# Mutating a nanobody against a Sphingobacterium chloroperoxidase

The starting design is a 123-residue nanobody with no reliably predicted resting place on its target, a sequence from a Sphingobacterium non-heme chloroperoxidase. Every structure and effect described here comes from computational prediction, with nothing measured.

Target: MTERNFKSSKIRIGDISISYYIKSALTSEPTETIIFIHGFPFNKKTWKPQLESLADNVTGIAIDVRGHGNTTAGHGFFSVDVFAKDLVVFIKKLDLEQVTFMWYIHGRIYCT

Starting nanobody: QVQLVETGGGLVQAGGSLRLSCVASGGTSSISYIGWFRQAPGKERDFVAGIFLSNGKTYYQDSVKGRFTISRDNAKNTVYLQMNSLKPEDTAVYYCKASVREFGGGFTIISVWGRGTLVTVSS

Folding the sequences together gives this model.
């Protein structure tokens, strides 16, 4: 059985460079993608254990939110709208399908 | 815990049809995806068809497109594989697999496999 490791990468999204971990699925079947979103003031390292435990047909991605970790801050003010736009472009540029978001809020994990 | 049981396998002549059932039990609301795989003697387990349960989108291996149809009966927690125009090369043990979301102690998605059902297609 081949051990699957995640790797660090970056991608330009508008005025920022989003830093993320990615653990690609290792299977011939269709995959689903989970994007893990850290809470304030953390970063993508929060999700390392989850990335390591994913099923073979699941691609895991853990991002640093705008202005956190190794993702640049860009210009202007942070807002929910800016964050949502960052994610939409990120998904499109990586050509991701079957995407589920998992985020950490107030000590709990949420899925959509 | 999610458990999967395959039924519907058997012996059929080439050109015939079979319908396989994958019956899920135990926490079935946590299942995000069900796929069918097959393993012929001496070969590795290969993907056949899959369905994502949130949006119903289906996927097929090229060699079965147009002959096989995957579908779901939500009321029975069952996913079907309708196999038409069967060929001797379709002979294999057929397995269903579920991707199961688990939230205890942190989030993960695990794979759960059934025990398989034998399909034999005679020429």
């Amino acid at each position: 059985m081949t051990e699957r490791n995640f790797k660090s990468s970056k991608i330009r999204i508008g005025d920022i460079s989003i830093s993320y971990y990615i653990k690609s699925a290792l299977t011939s079947e269709p995959t689903e993608t989970i994007i893990f979103i850290h809470g304030f003031p953390f970063n993508k390292k929060t999700w390392k254990p989850q990335l390591e435990s994913l099923a073979d047909n699941v691609t895991g991605i853990a991002i640093d939110v705008r202005g956190h970790g190794n993702t640049t801050a860009g210009h202007g003010f942070f807002s929910v709208d800016v964050f949502a736009k960052d994610l939409v472009v990120f998904i499109k540029k990586l050509d991701l399908e079957q995407v589920t978001f998992m985020w950490y809020i107030h000590g709990r994990i949420y899925c959509t | 815990q999610v458990q999967l049981v395959e039924t519907g396998g058997g012996l059929v002549q080439a050109g015939g049809s079979l319908r396989l059932s994958c019956v899920a039990s135990g926490g079935t609301s946590s299942i995000s995806y069900i796929g069918w795989f097959r393993q012929a003697p001496g070969k590795e387990r290969d993907f056949v068809a899959g369905i994502f349960l949130s949006n119903g989108k289906t996927y097929y291996q090229d060699s079965v497109k147009g002959r096989f149809t995957i579908s779901r009966d939500n009321a029975k927690n069952t996913v079907y594989l309708q196999m038409n125009s069967l060929k001797p090369e379709d002979t294999a043990v057929y397995y269903c697999k579920a991707s199961v979301r688990e939230f205890g102690g942190g989030f993960t998605i695990i794979s759960v496999w059934g025990r398989g059902t034998l399909v034999t297609v005679s020429s």

Residues are numbered sequentially along each chain, without an antibody numbering scheme. Each mutant is built from and compared with the parent, the best design so far. CDR1, CDR2 and CDR3 are the nanobody's binding loops.

## Y59P and I109L

Binder Y59 lies in CDR2 and binder I109 in CDR3, neither with dependable contacts. Together, Y59P and I109L likely disfavor complex formation. The pose stays uncertain, so contacts cannot explain the loss.

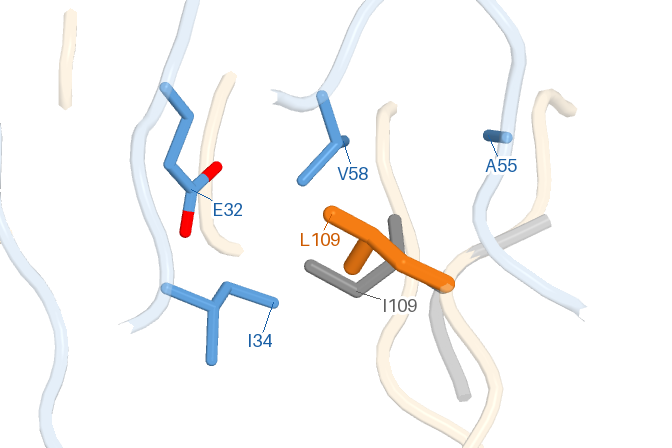
Binder I109L near target E32, I34, A55 and V58, with the old side chain gray, the new one orange and target residues blue. In every panel, a dashed line is a polar contact in that particular model; the discussion ignores those that don't recur across predictions.

## Y33E and Y59V

Two binder tyrosines without known partners, in CDR1 and CDR2, become glutamate and valine. For this mutant, binding probably deteriorates. It has no settled pose either, though losing two aromatic rings may remove useful packing surface.

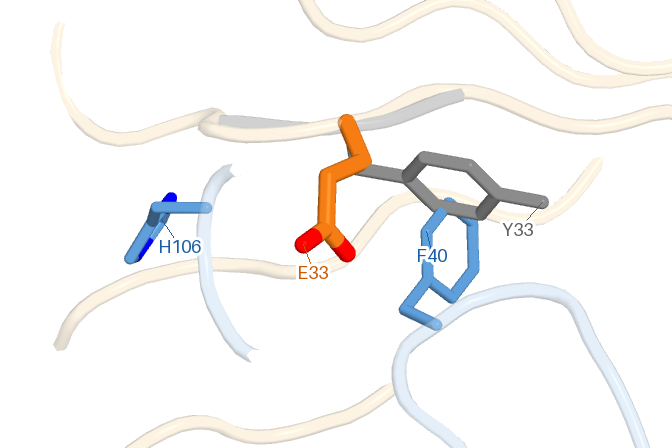
Y33E near target F40 and H106, with the old binder laid onto the new pose.

## S99R and S111P

Arginine and proline replace two CDR3 serines whose contacts are unresolved. The pair likely makes the binder neither tighter nor looser. Its placement remains unclear, and the parent stays.

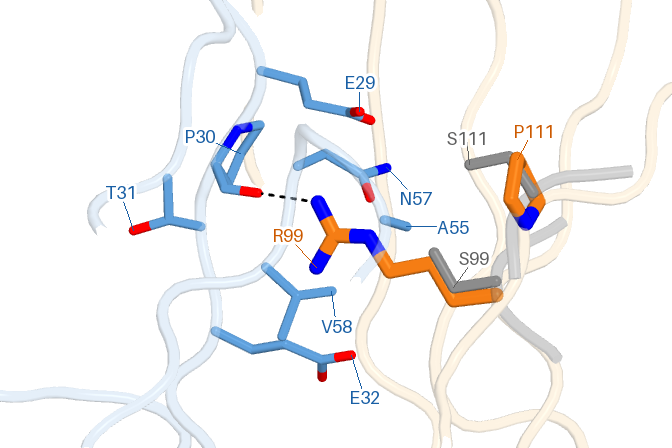
S99R and S111P with target residues E29 to E32, A55, N57 and V58.

## S99Y and F107L

In the still unplaced CDR3, position 99 gains a ring and position 107 loses one. The predicted effect on binding is detrimental. No trustworthy pose emerges to show why.

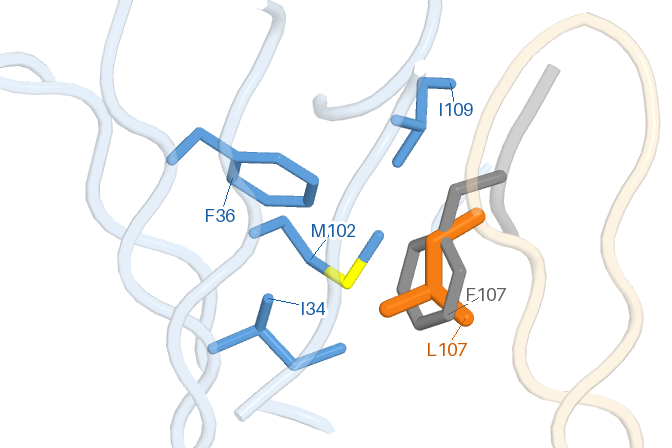
F107L near target I34, F36, M102 and I109.

## S99N and E102T

The same CDR3 serine now becomes asparagine, while binder E102, also without defined contacts, becomes threonine. This mutant is predicted to bind far more strongly and becomes the parent.

A pose now emerges. Binder N99 hydrogen-bonds to target E32 and N57, while T102 grazes target M102. An amide can both donate and accept hydrogen bonds, which may suit these partners, and removing a negative charge may help near the target's acidic residues. Either mutation could account for the gain.

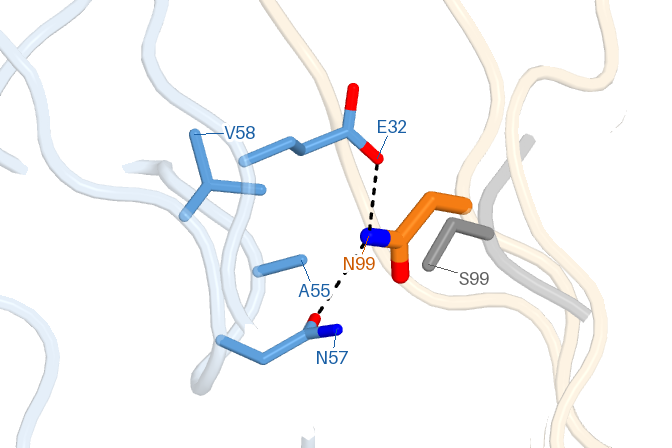
S99N with target E32, A55, N57 and V58.

## G56D and T108G

G56 in CDR2 has no lasting target contact, whereas T108 in CDR3 rests against target Q50 and hydrogen-bonds to its backbone. The double mutant is predicted to be affinity-enhancing, and both mutations carry forward.

Binder D56 finds no steady partner, and G108 lightly brushes target I34, F36, L54 and M102. Elsewhere, binder N55 gains a hydrogen bond to target Q98, and binder I109 settles against target E32. Glycine may let the loop fit over this hydrophobic patch, although its contribution is not isolated.

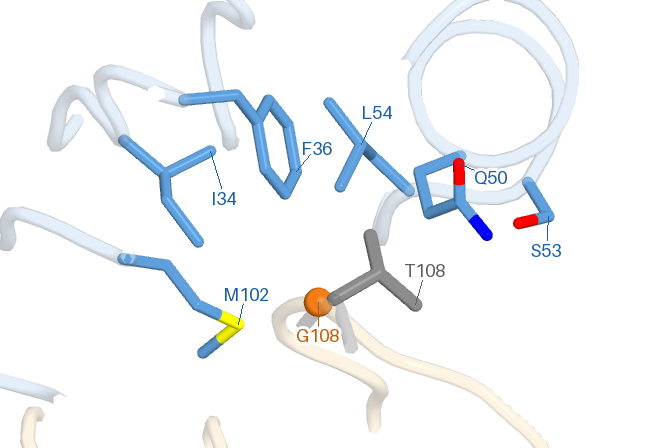
T108G among target I34, F36, Q50, S53, L54 and M102.

## S32L and N99Q

S32 in CDR1 and N99 in CDR3 both hydrogen-bond to target E32, and N99 also reaches target N57. Changing them to leucine and glutamine likely disfavors complex formation strongly. The defined pose is lost, perhaps because leucine lacks a hydroxyl, because glutamine holds its amide too far out, or both.

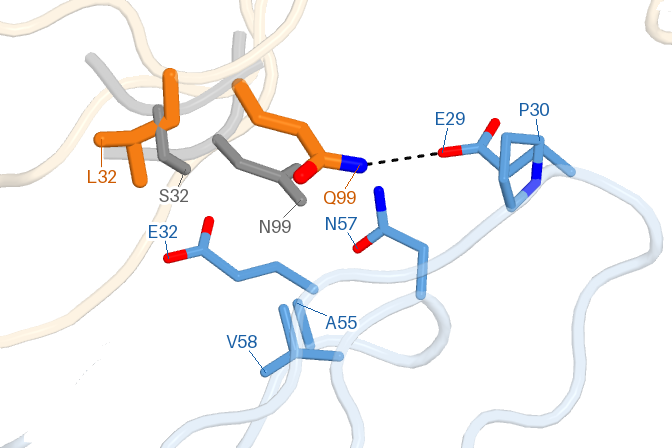
S32L and N99Q near target E29, P30, E32 and N57.

## F107A

The ring of binder F107 lies against target W47 and I109. With alanine in its place, binding probably improves, and this mutant becomes the parent.

A107 keeps only the contact with target I109, and binder K97 stops packing against target E29. Lost contacts do not explain a gain, but a small side chain may be easier to accommodate here.

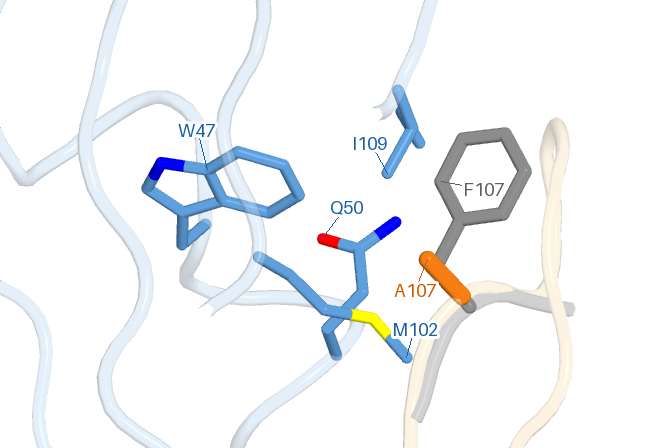
F107A beside target W47, Q50, M102 and I109.

## Y33R

Binder Y33 hydrogen-bonds to target E29 and lies against both E29 and P30. Y33R likely makes the nanobody a much looser binder.

Despite its charge, arginine forms no salt bridge with target E29, bonding instead to the P30 backbone. Binder F52 loses target P30 and T31, and binder N55 loses its bond to target Q98. The tyrosine thus appears to support CDR2's contacts as well as its own.

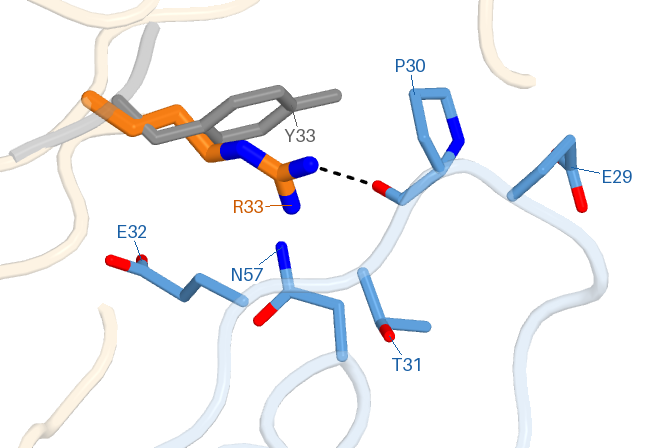
Y33R with target E29, P30, T31, E32 and N57.

## F52I and K57Q

In CDR2, F52 covers target P30, T31, E32 and Q98, while K57 forms a salt bridge with target E97. The computed effect of F52I with K57Q on binding is severely detrimental.

I52 reaches only target Q98, and Q57 has no steady partner. Binder S54 and N55 lose their bonds to Q98, although binder K97 regains packing against target E29. The broad ring, the positive charge or both probably hold CDR2 in place.

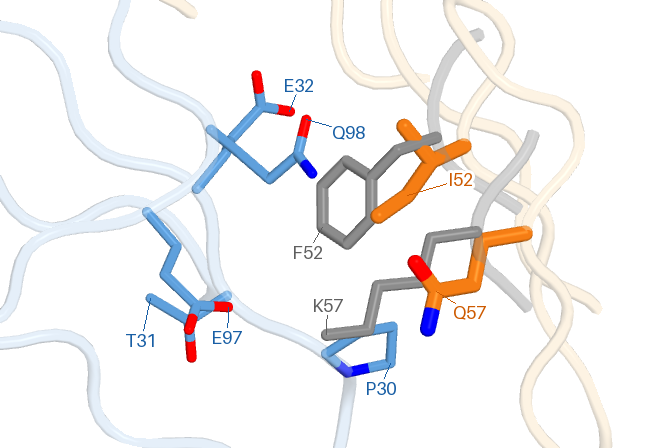
F52I and K57Q with target P30, T31, E32, E97 and Q98.

## G108S

Binder G108, which skims target I34, F36, L54 and M102, becomes serine. This mutant is expected to bind more weakly than the parent.

S108 hydrogen-bonds to the backbone of target S53, but that apparently does not compensate. The position may need glycine's small size or its backbone freedom, which would also fit the earlier gain when threonine was removed.

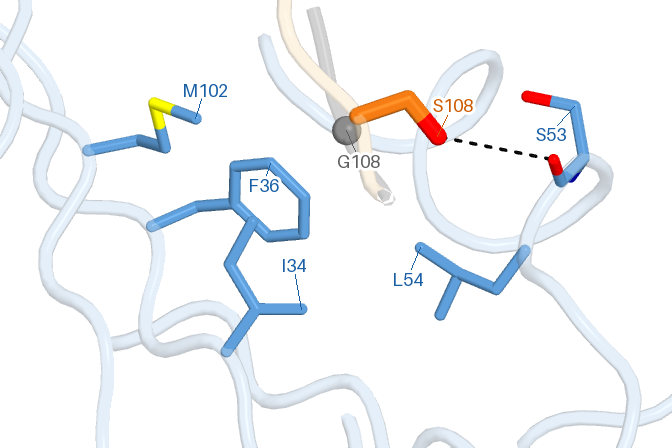
G108S among target I34, F36, S53, L54 and M102.

## R101H and A107D

In CDR3, R101 hydrogen-bonds to target T100 and A107 contacts target I109. Introducing histidine and aspartate is predicted to be sharply affinity-reducing.

H101 bonds to target E32 and rests on T100, while binder D107 and G106 make backbone hydrogen bonds with target S53 and Q50, respectively. Meanwhile, CDR2 loses its hydrogen bonds to target Q98 and its salt bridge to E97. The new CDR3 arrangement may come at CDR2's expense.

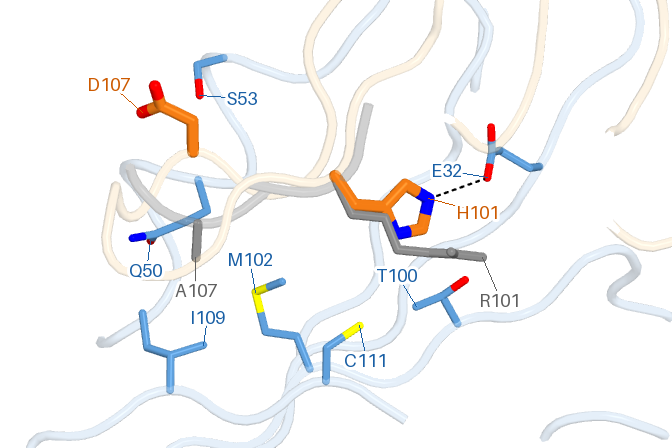
R101H and A107D with target E32, Q50, S53, T100 and I109.

## Y59W and K97V

Binder Y59 leans on target P30, and K97 in CDR3 makes a salt bridge to target E29 and a hydrogen bond to target N57. With tryptophan and valine here, binding probably deteriorates greatly.

W59 still meets P30, but V97 has no stable contact, and binder N55 loses its bond to target Q98. The missing lysine is the likelier cause, though the bulkier ring may contribute.

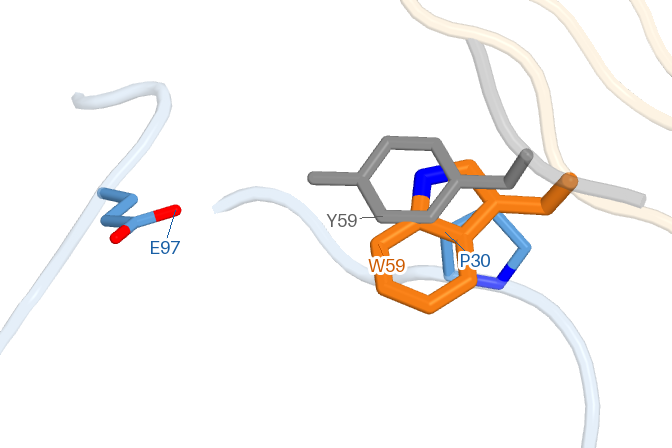
Y59W beside target P30 and E97.

## N55T and A107F

Binder N55 hydrogen-bonds to target Q98, and A107 sits against target I109. Threonine at 55, with phenylalanine restored at 107, likely makes a looser binder.

Both new residues keep those partners, but binder S54 loses its bond to Q98. The result fits the earlier preference for alanine at 107 without ruling out a cost from threonine.

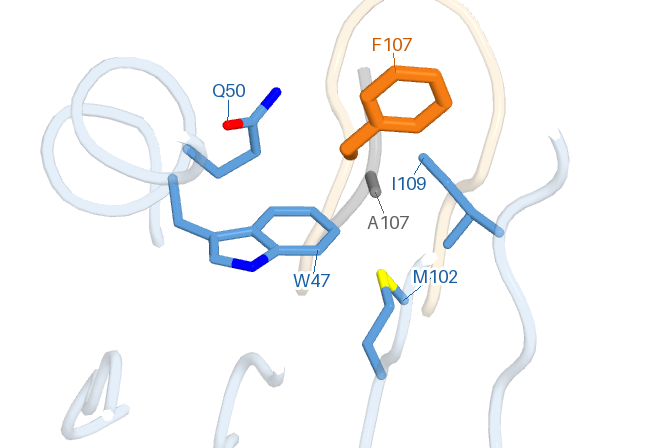
A107F beside target W47, Q50, M102 and I109.

## Y59F

This mutation removes just the hydroxyl from binder Y59, the residue leaning on target P30. Its predicted effect on binding is neutral, and the parent keeps tyrosine. F59 makes the same contact, suggesting that the hydroxyl adds little.

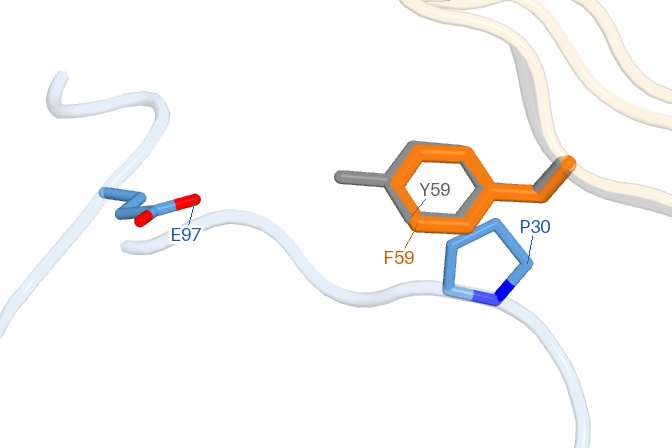
Y59F beside target P30 and E97.

## S32H and K97Y

Binder S32, bonded to target E32, and binder K97, paired with target E29 and N57, both receive aromatic side chains. This mutant is predicted to bind far more weakly. It has no reliable pose, possibly because bulky rings cannot reproduce the original polar links.

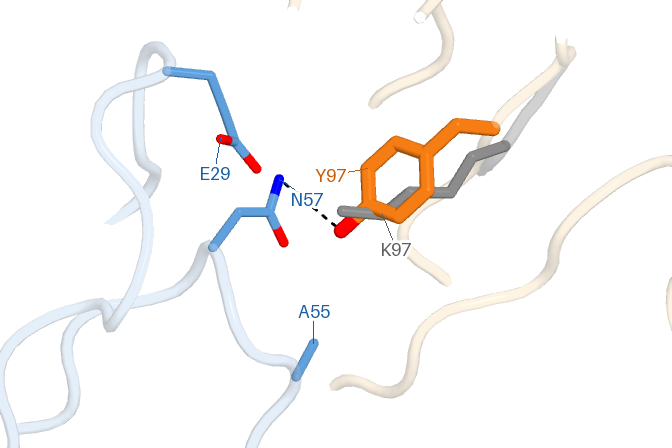
K97Y near target E29, A55 and N57.

## G104M and G108V

Two CDR3 glycines gain side chains: G104, which grazes target I109, and G108, over the hydrophobic patch. The pair is computed to be strongly affinity-reducing.

M104 finds no steady partner, while V108 presses against target I34, F36, Q50 and M102. Binder K97 regains packing against target E29, but A107 loses target I109. Filling the patch may displace the loop, though the methionine could also be responsible.

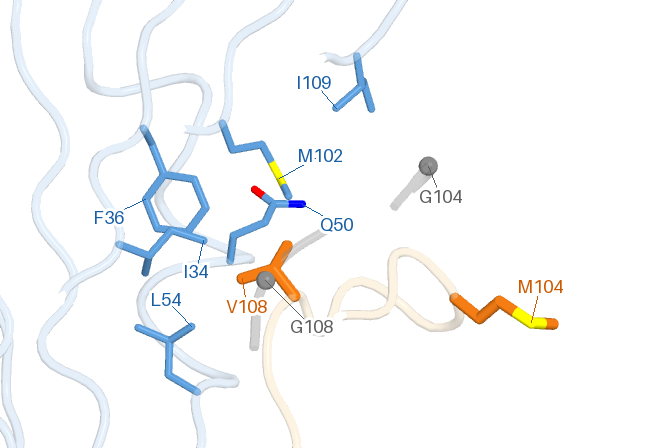
G104M and G108V with target I34, F36, Q50, L54, M102 and I109.

## N55S and G108W

Binder N55, bonded to target Q98, shortens to serine, and G108 becomes tryptophan at the hydrophobic patch. These mutations likely disfavor complex formation by a wide margin.

S55 scarcely reaches Q98, and binder S54 loses its bond there. W108 lies against target Q50 and S53 instead of the patch, while binder A107 picks up target M102. Crowding in CDR3 and a loosened CDR2 are both plausible causes.

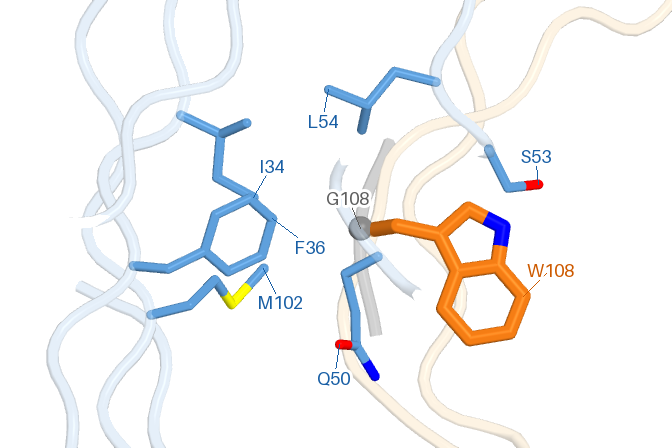
G108W among target I34, F36, Q50, S53, L54 and M102.

## R101K and S111Y

In CDR3, R101 bonds to target T100, and S111 makes glancing contact with target A55 and D56. For the lysine and tyrosine mutant, binding probably deteriorates steeply.

K101 touches target C111 without the T100 bond, Y111 rests on target A55, and binder Y33 no longer packs against target E29. Lysine may lack arginine's reach, or the added ring may shift the binder.

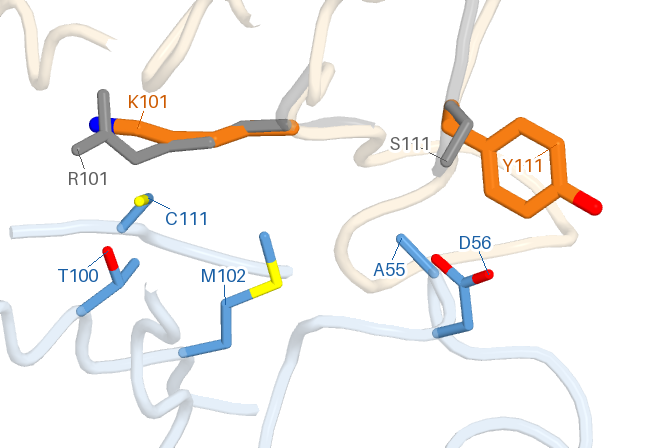
R101K and S111Y with target A55, D56, T100, M102 and C111.

## The resulting design

The best design is the parent established by F107A, carrying G56D, S99N, E102T, F107A and T108G. It has a confidently modelled interface and is predicted to bind far better than the start.

Final nanobody: QVQLVETGGGLVQAGGSLRLSCVASGGTSSISYIGWFRQAPGKERDFVAGIFLSNDKTYYQDSVKGRFTISRDNAKNTVYLQMNSLKPEDTAVYYCKANVRTFGGGAGIISVWGRGTLVTVSS

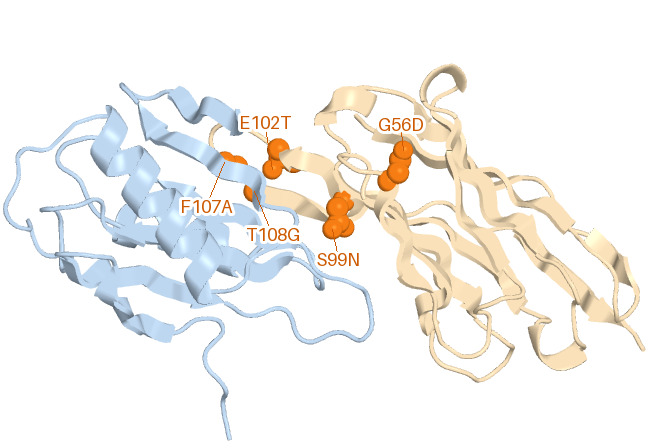
The final complex, with the target pale blue, the binder pale orange and side chains that differ from the start as orange spheres.

## What this target wants

The predictions favor polar partners for target E29, E32 and N57: serine at binder position 32, lysine at 97 and asparagine at 99. Aromatic binder residues surround the target loop at E29 and P30, including Y33, F52, framework F37 and F47, and either tyrosine or phenylalanine at 59. In CDR2, S54 and N55 supply hydrogen bonds to target Q98, and K57 supplies a positive charge for target E97.

Along CDR3, R101 bonds to target T100, F103 covers target M102 and C111, and the G105 backbone bonds to target Q50. Binder I109 nestles against target E32, I34 and V58 and pairs backbones with A55. Small residues are favored in between, with alanine at 107 and glycine at 108.

Single mutations argue against arginine at 33, phenylalanine at 107 and even a serine at 108. Paired mutations suggest, less directly, keeping F52 and the polar anchors intact. Above all, the predictions discourage adding a local contact at the cost of established ones elsewhere in the interface.